Biochemist: The target is the transcriptional regulator MraZ, with this sequence: MFSGESYLSLDDKGRLAIPARFRDGLRDSCASQLMSVIDPASSAQRLLLYPLDEWTLVVEQLKGMPNADPVANRFKSLFVGRSVPVEVDKQGRILLPPKHREHARLDSRVVLVGQITKFEIWDEQAWNDYCGTNAEELDLNGMGEGSPLRTLSY

The starting minibinder is: SALEALIAQFDEAKELARRGELSVEEAVRRFRDIRRLFQALLRREAAGGGESEALSAYRKRIYRAFADLLLEAFAREQQ

Structure prediction before any mutation:
Amino acid sequence: MFSGESYLSLDDKGRLAIPARFRDGLRDSCASQLMSVIDPASSAQRLLLYPLDEWTLVVEQLKGMPNADPVANRFKSLFVGRSVPVEVDKQGRILLPPKHREHARLDSRVVLVGQITKFEIWDEQAWNDYCGTNAEELDLNGMGEGSPLRTLSY
Amino acid sequence: SALEALIAQFDEAKELARRGELSVEEAVRRFRDIRRLFQALLRREAAGGGESEALSAYRKRIYRAFADLLLEAFAREQQ
């Protein structure tokens, strides 16, 4: 389980040091093998970083969607077709692909956000803007009756 | 043995992929089985005092190979 924000530096070759607190879990669960993914569904330009085992669960769900649905087919092409395997090296770093760094407009400062079973990678300024420009707070009581968030106990 | 079963699973997946016959569904299922077999091997090594460097390096190579096999299988099925 991965949580919290980590403010990190991206070096001139595109390497990112994975925080030490996550390294044992990644070694144990997925042999430090990850998948870097361009998020096709987000208006914010971010990357998703999946442990390999978690990524295969998403692929399994996607294989069950009909190819005749053009939205589902486009999502498959963007999510899976642009995925790139990465691994945590002996120094604890991953190398982000150039096209992924370009997509997310990554500068030297990045934020790694734990998302329970995966991570998000953001440019630091983009992350701060995303958190700040979402000044409208979630109104769980105003959500539609079908929303799972209305019944969340927290 | 768990190691022999793991090698067989991987060799079969590679052969199917070479022939263009490894589906996404089959690749996912074989990866899940290989992951289970590695976890059993690692559990035995932990009881004996830790994970061997050779087993850990082999696990990394196999997992990376399966990531590539999955991507190749997906690309074939999108044609």

All the structures and binding effects we discuss come from computation rather than measurement.

After Arg35→Gly + Arg59→Gln, is the binder predicted to hold the target more or less avidly?

Structural biologist: Far less avidly, it seems, so the starting design remains our baseline. Arg35, on the binder's second helix, forms a salt bridge with target Asp53 and hydrogen-bonds to the backbone of target Ser29. Arg59, on the third helix, hydrogen-bonds to the target backbone at Arg27 and Asp28. The variant has no reliable binding mode. Glycine loses the side chain and glutamine the charge, but their effects can't be separated.

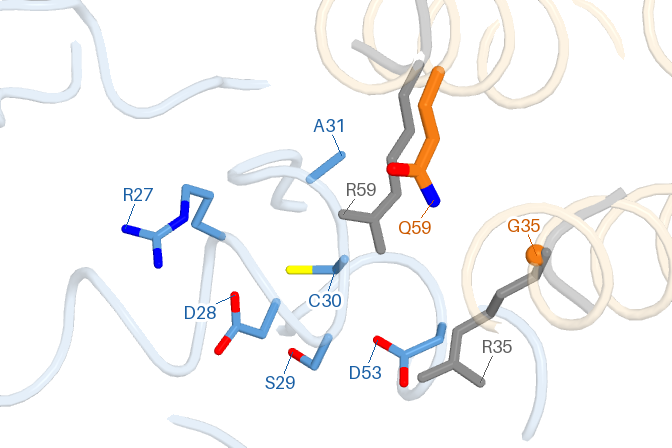
Arg35→Gly + Arg59→Gln laid onto the earlier pose near target Arg27, Asp28, Ser29 and Asp53, with old side chains gray, new ones orange and target residues blue. Dashes in these pictures mark polar contacts in a single prediction; the description keeps to bonds found in a majority of the models.

Biochemist: What would you predict for target engagement with Ser56→Glu?

Structural biologist: Probably stronger engagement, and this becomes the baseline. Ser56, on the binder's third helix, has no lasting contact with the target, while glutamate just reaches target Arg27. An acid near that positive side chain may help, although the contact is too light to explain much.

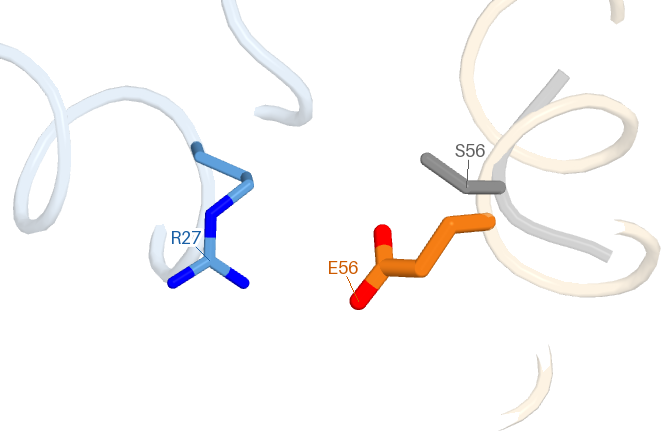
Ser56→Glu beside target Arg27.

Biochemist: Would you class Tyr63→Lys + Arg64→Gln as affinity-enhancing, affinity-reducing or neutral?

Structural biologist: Strongly affinity-reducing in the prediction, so we drop it. The binder's Tyr63 lies against target Cys30, Ala31 and Gln33, while its neighbor Arg64 grazes target Gln33, Pro85 and Glu87. With both replaced, no dependable pose emerges. I suspect a flexible, charged lysine is a poor substitute for the broad ring, but losing Arg64 could also contribute.

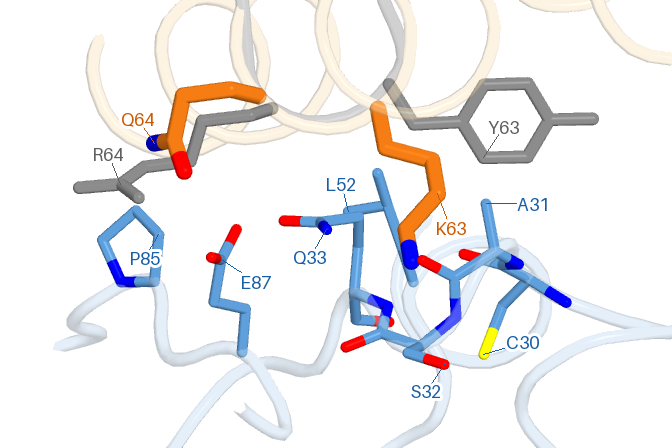
Tyr63→Lys + Arg64→Gln laid onto the earlier pose near target Cys30, Ala31, Gln33, Pro85 and Glu87.

Biochemist: In the model, does Arg59→Ser tighten or loosen the complex?

Structural biologist: It loosens the modelled complex greatly, and Arg59 stays. Serine is too short to keep the hydrogen bonds to the target backbone at Arg27 and Asp28, and only brushes target Ala31. Binder Leu71 also leaves target Met35. New packing by binder Glu56 and Leu70 doesn't compensate, so this particular baseline seems to rely on the arginine's reach.

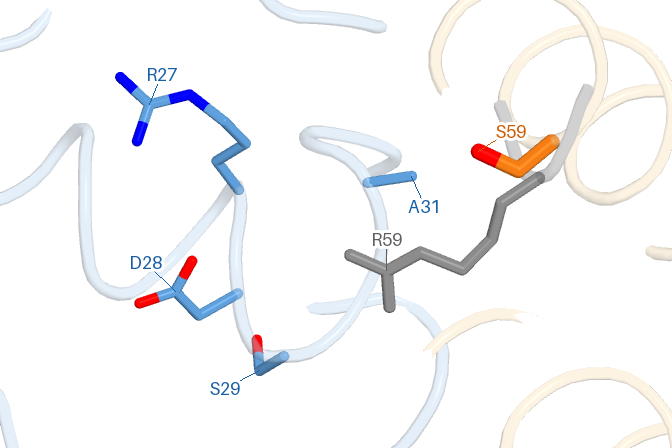
Arg59→Ser near target Arg27, Asp28, Ser29 and Ala31.

Biochemist: For binding, is Arg35→His + Leu71→Val an improvement or a regression?

Structural biologist: A large predicted regression, with no trustworthy pose, so neither is kept. Histidine is shorter than arginine and mostly uncharged, making it a weak partner for target Asp53. Leu71, on the binder's third helix, nestles against target Met35, Trp55 and Pro85, and valine would fill less of that hydrophobic patch. Either change could be responsible.

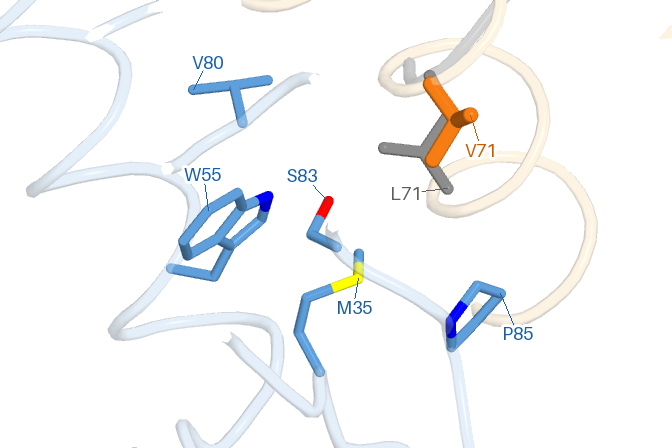
Leu71→Val near target Met35, Trp55 and Pro85.

Biochemist: Does the binder hold on more or less avidly after Glu77→Ile?

Structural biologist: Much less avidly, the prediction suggests, and the baseline stands. Glu77, near the end of the binder's third helix, makes a salt bridge with target Lys63. Isoleucine can't pair with that charge, and the model no longer settles on a pose. The ion pair may help fix this end of the helix.

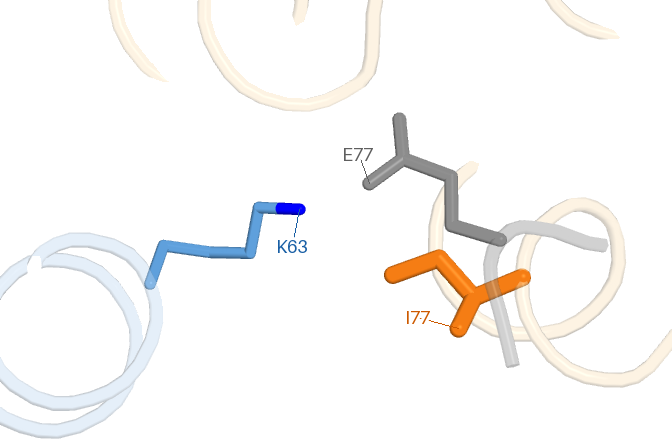
Glu77→Ile laid onto the earlier pose beside target Lys63.

Biochemist: What consequence do you expect from Lys60→Arg?

Structural biologist: Probably stronger engagement, and we carry it forward. Lysine at this third-helix position simply rests on target Ala31. Arginine keeps that contact and adds a salt bridge with target Glu87, plus hydrogen bonds to target Ser32 and the Val88 backbone. The charge is the same, so the gain likely comes from the guanidinium group, which can serve several acceptors at once.

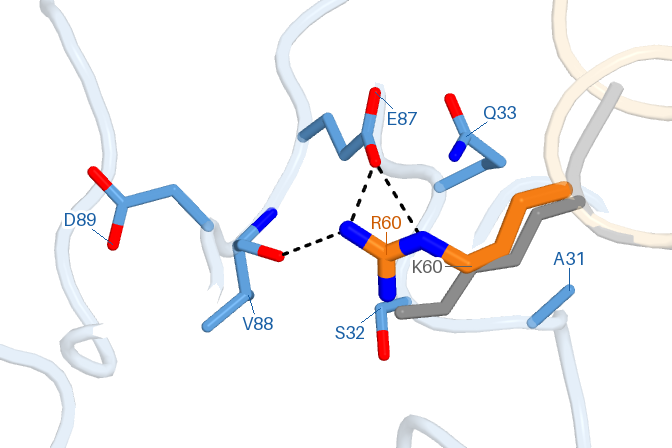
Lys60→Arg among target Ala31, Ser32, Glu87 and Val88.

Biochemist: How would you classify Glu25→Gly + Val28→Ile?

Structural biologist: Neutral for predicted affinity, so the baseline is unchanged. Both sit on the binder's second helix. Glu25 has no steady partner in this baseline, and glycine only skims target Lys63. Isoleucine keeps Val28's contact with target Thr56 and extends to Glu60. Either that adds little, or glycine's poor helix propensity offsets it.

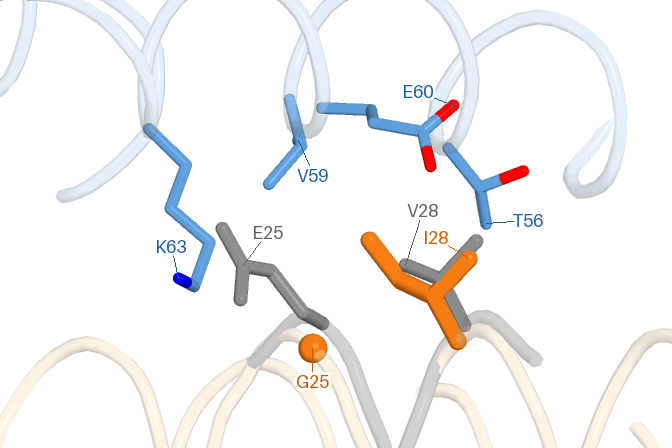
Glu25→Gly + Val28→Ile near target Thr56, Glu60 and Lys63.

Biochemist: Does Gln39→Tyr tighten or loosen the computed complex?

Structural biologist: It loosens it considerably in the model, so Gln39 stays. This second-helix glutamine lightly touches target Asp28, whereas tyrosine finds no stable partner. One turn away, binder Arg35 loses its hydrogen bond to the target's Ser29 backbone. The ring may disturb that polar arrangement, though the contacts hardly account for so large an effect.

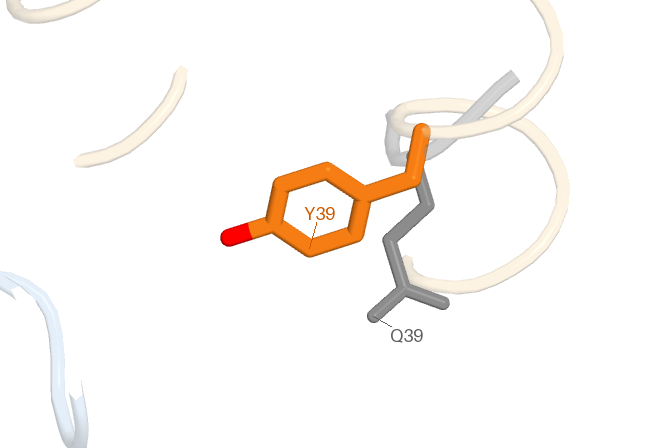
Gln39→Tyr with the old binder laid onto the new pose, and no target residue close enough to draw.

Biochemist: Is Val24→Leu + Arg59→Ala an improvement or a regression against the baseline?

Structural biologist: A predicted regression, and we set it aside. On the binder's second helix, Leu24 keeps valine's contact with target Lys63 and adds target Val59. Ala59 in the binder gives up the backbone hydrogen bonds to target Arg27 and Asp28, although binder Glu56 now forms a salt bridge with that Arg27. The serine result makes me suspect position 59, but this step doesn't isolate it.

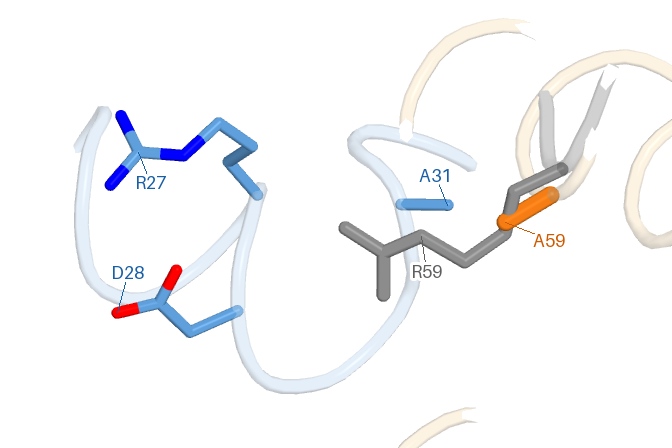
Arg59→Ala near target Arg27, Asp28 and Ala31.

Biochemist: After Leu71→Glu, is binding more or less avid?

Structural biologist: Far less avid, going by the prediction, so leucine stays. Glutamate keeps contact with target Pro85 but loses Met35 and Trp55. The binder shifts, and its Phe31 comes away from target Leu52 and Asp53. Burying a carboxylate against hydrophobic side chains is costly, which plausibly drives the rearrangement.

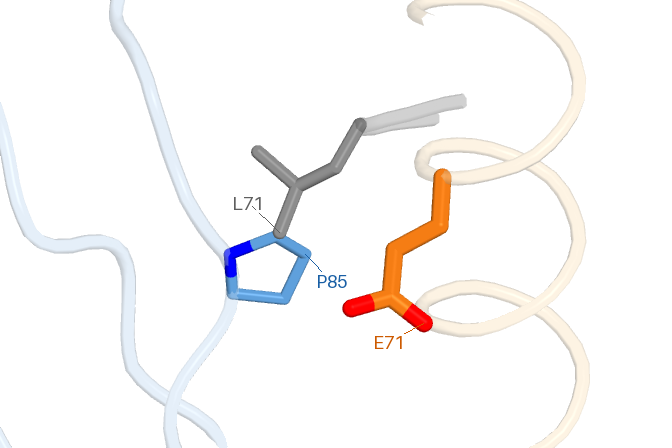
Leu71→Glu beside target Pro85, with the old binder laid onto the new pose.

Biochemist: Predict what Leu42→Arg + Gln78→Arg does to engagement.

Structural biologist: Probably no real change, so the pair isn't adopted. Leu42, on the binder's second helix, has no regular target contact. Arginine there makes a salt bridge with target Asp28 but also approaches the positive target Arg27. At the binder's tail, Arg78 keeps glutamine's hydrogen bond to target Asn73 and adds one to Ser77. Charge repulsion, and binder Val28 leaving target Thr56, may cancel these gains.

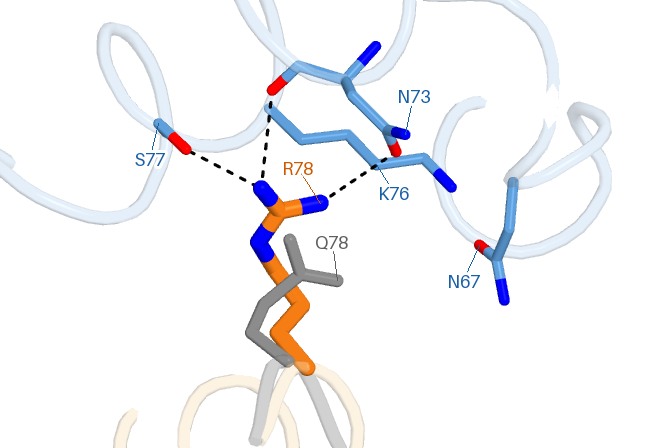
Gln78→Arg near target Asn73 and Ser77.

Biochemist: Is Val24→Leu + Leu70→Ile affinity-enhancing, affinity-reducing or neutral?

Structural biologist: Affinity-enhancing, as computed, and both join the baseline. Binder residue 24 moves from target Lys63 to Val59, a more natural partner for a hydrophobic side chain. On the third helix, Leu70 only grazes target Thr56, whereas Ile70 sits against target Trp55. Binder Arg32 also trades its salt bridge with target Glu60 for a hydrogen bond to Thr56 and packing on Leu57. Better hydrophobic fit is plausible, but this step can't divide the credit.

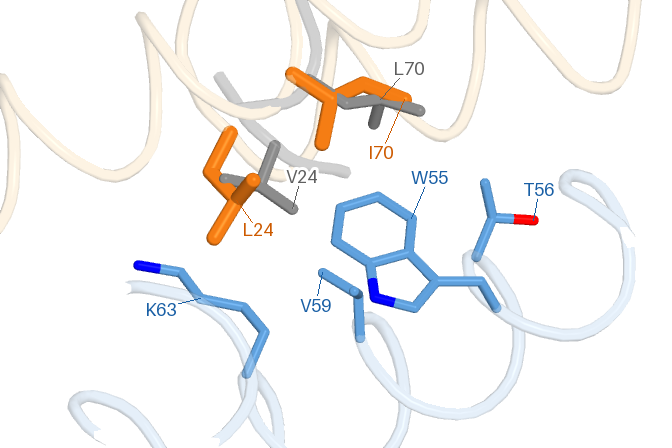
Val24→Leu + Leu70→Ile near target Trp55, Thr56, Val59 and Lys63.

Biochemist: On this baseline, does Arg59→Ala tighten or loosen the complex?

Structural biologist: Neither; the modelled complex is about as tight, and we keep arginine. Alanine again loses the hydrogen bonds to the target's Arg27 and Asp28 backbone and only brushes Ala31. Those bonds are therefore not always needed. This variant differs from the earlier alanine variant only by binder Ile70, so perhaps the packing there makes the interface more forgiving.

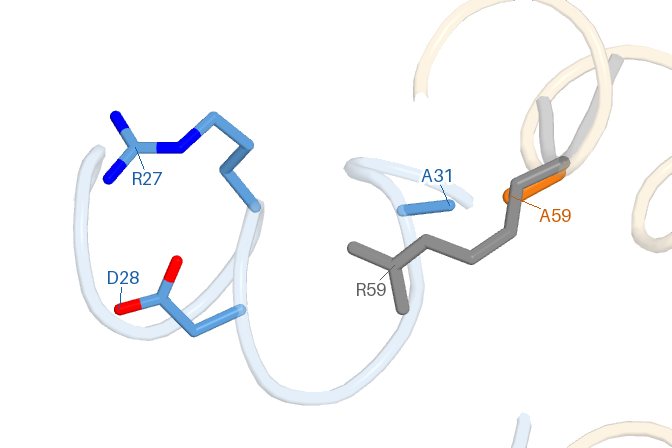
Arg59→Ala beside target Arg27, Asp28 and Ala31.

Biochemist: Is the reversion Ile70→Leu an improvement or a regression?

Structural biologist: A regression in predicted binding, so isoleucine stays, and this isolates its contribution. Both isomers touch target Trp55. With leucine, however, binder Arg32 abandons target Thr56 and Leu57 for Glu60, and binder Arg35 loses its bond to the target's Ser29 backbone. Isoleucine's branching near the backbone may seat the helices better.

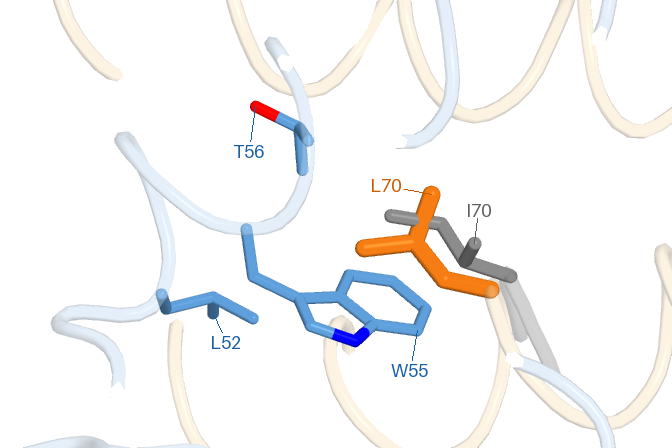
Ile70→Leu near target Leu52, Trp55 and Thr56.

Biochemist: After Leu37→Arg + Leu42→Arg, does the binder bind more or less avidly?

Structural biologist: More avidly, the model suggests, and both are kept. Neither second-helix leucine has a steady target contact, nor does the new Arg37. Arg42 makes a salt bridge with target Asp28 and hydrogen-bonds to its backbone. Binder Arg64 also gains a salt bridge with target Glu87, while binder Arg59 loses its bond to Asp28. Arg42 is the tempting explanation, but it belonged to a neutral pair earlier, so Arg37 or the changed baseline may matter too.

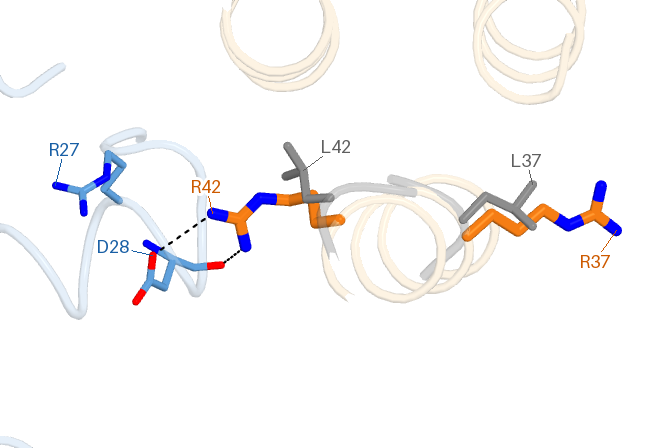
Leu37→Arg + Leu42→Arg with target Arg27 and Asp28.

Biochemist: Which design comes out best overall?

Structural biologist: That one, carrying Val24→Leu + Leu37→Arg + Leu42→Arg + Ser56→Glu + Lys60→Arg + Leu70→Ile. It is predicted to bind far better than the start, with a confidently modelled interface. Its sequence is: SALEALIAQFDEAKELARRGELSLEEAVRRFRDIRRRFQALRRREAAGGGESEALEAYRRRIYRAFADLILEAFAREQQ

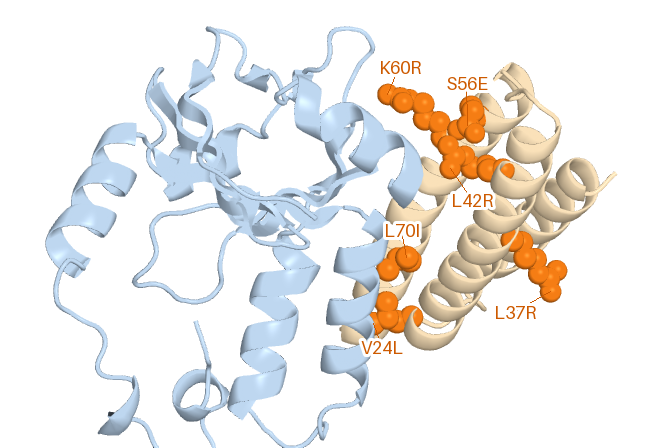
The final complex, with the target pale blue, the binder pale orange and side chains that differ from the start as orange spheres.

Biochemist: So what does this target want from a binder?

Structural biologist: The predictions favor a hydrophobic core flanked by matched charges. Binder Ile70 and Leu71 cover target Trp55, with Leu71 also reaching Met35 and Pro85. Binder Phe31 and Ala67 meet target Leu52, Leu24 and Val28 meet target Val59, and Phe74 meets target Val80. Tyr63 lays its ring on target Cys30, Ala31 and Gln33. Several of these positions are never varied alone, so their roles are inferred from the structure.

Around that core, the predictions favor arginines at binder positions 35, 42 and 60, facing target Asp53, Asp28 and Glu87 respectively. They also favor glutamates at binder 77, facing target Lys63, and at 56, near target Arg27. Arginine is the safer choice at binder 59, though its value depends on context. In the binder, they argue against an acid at 71, tyrosine at 39, leucine in place of Ile70, and trading Glu77 for a hydrophobic side chain.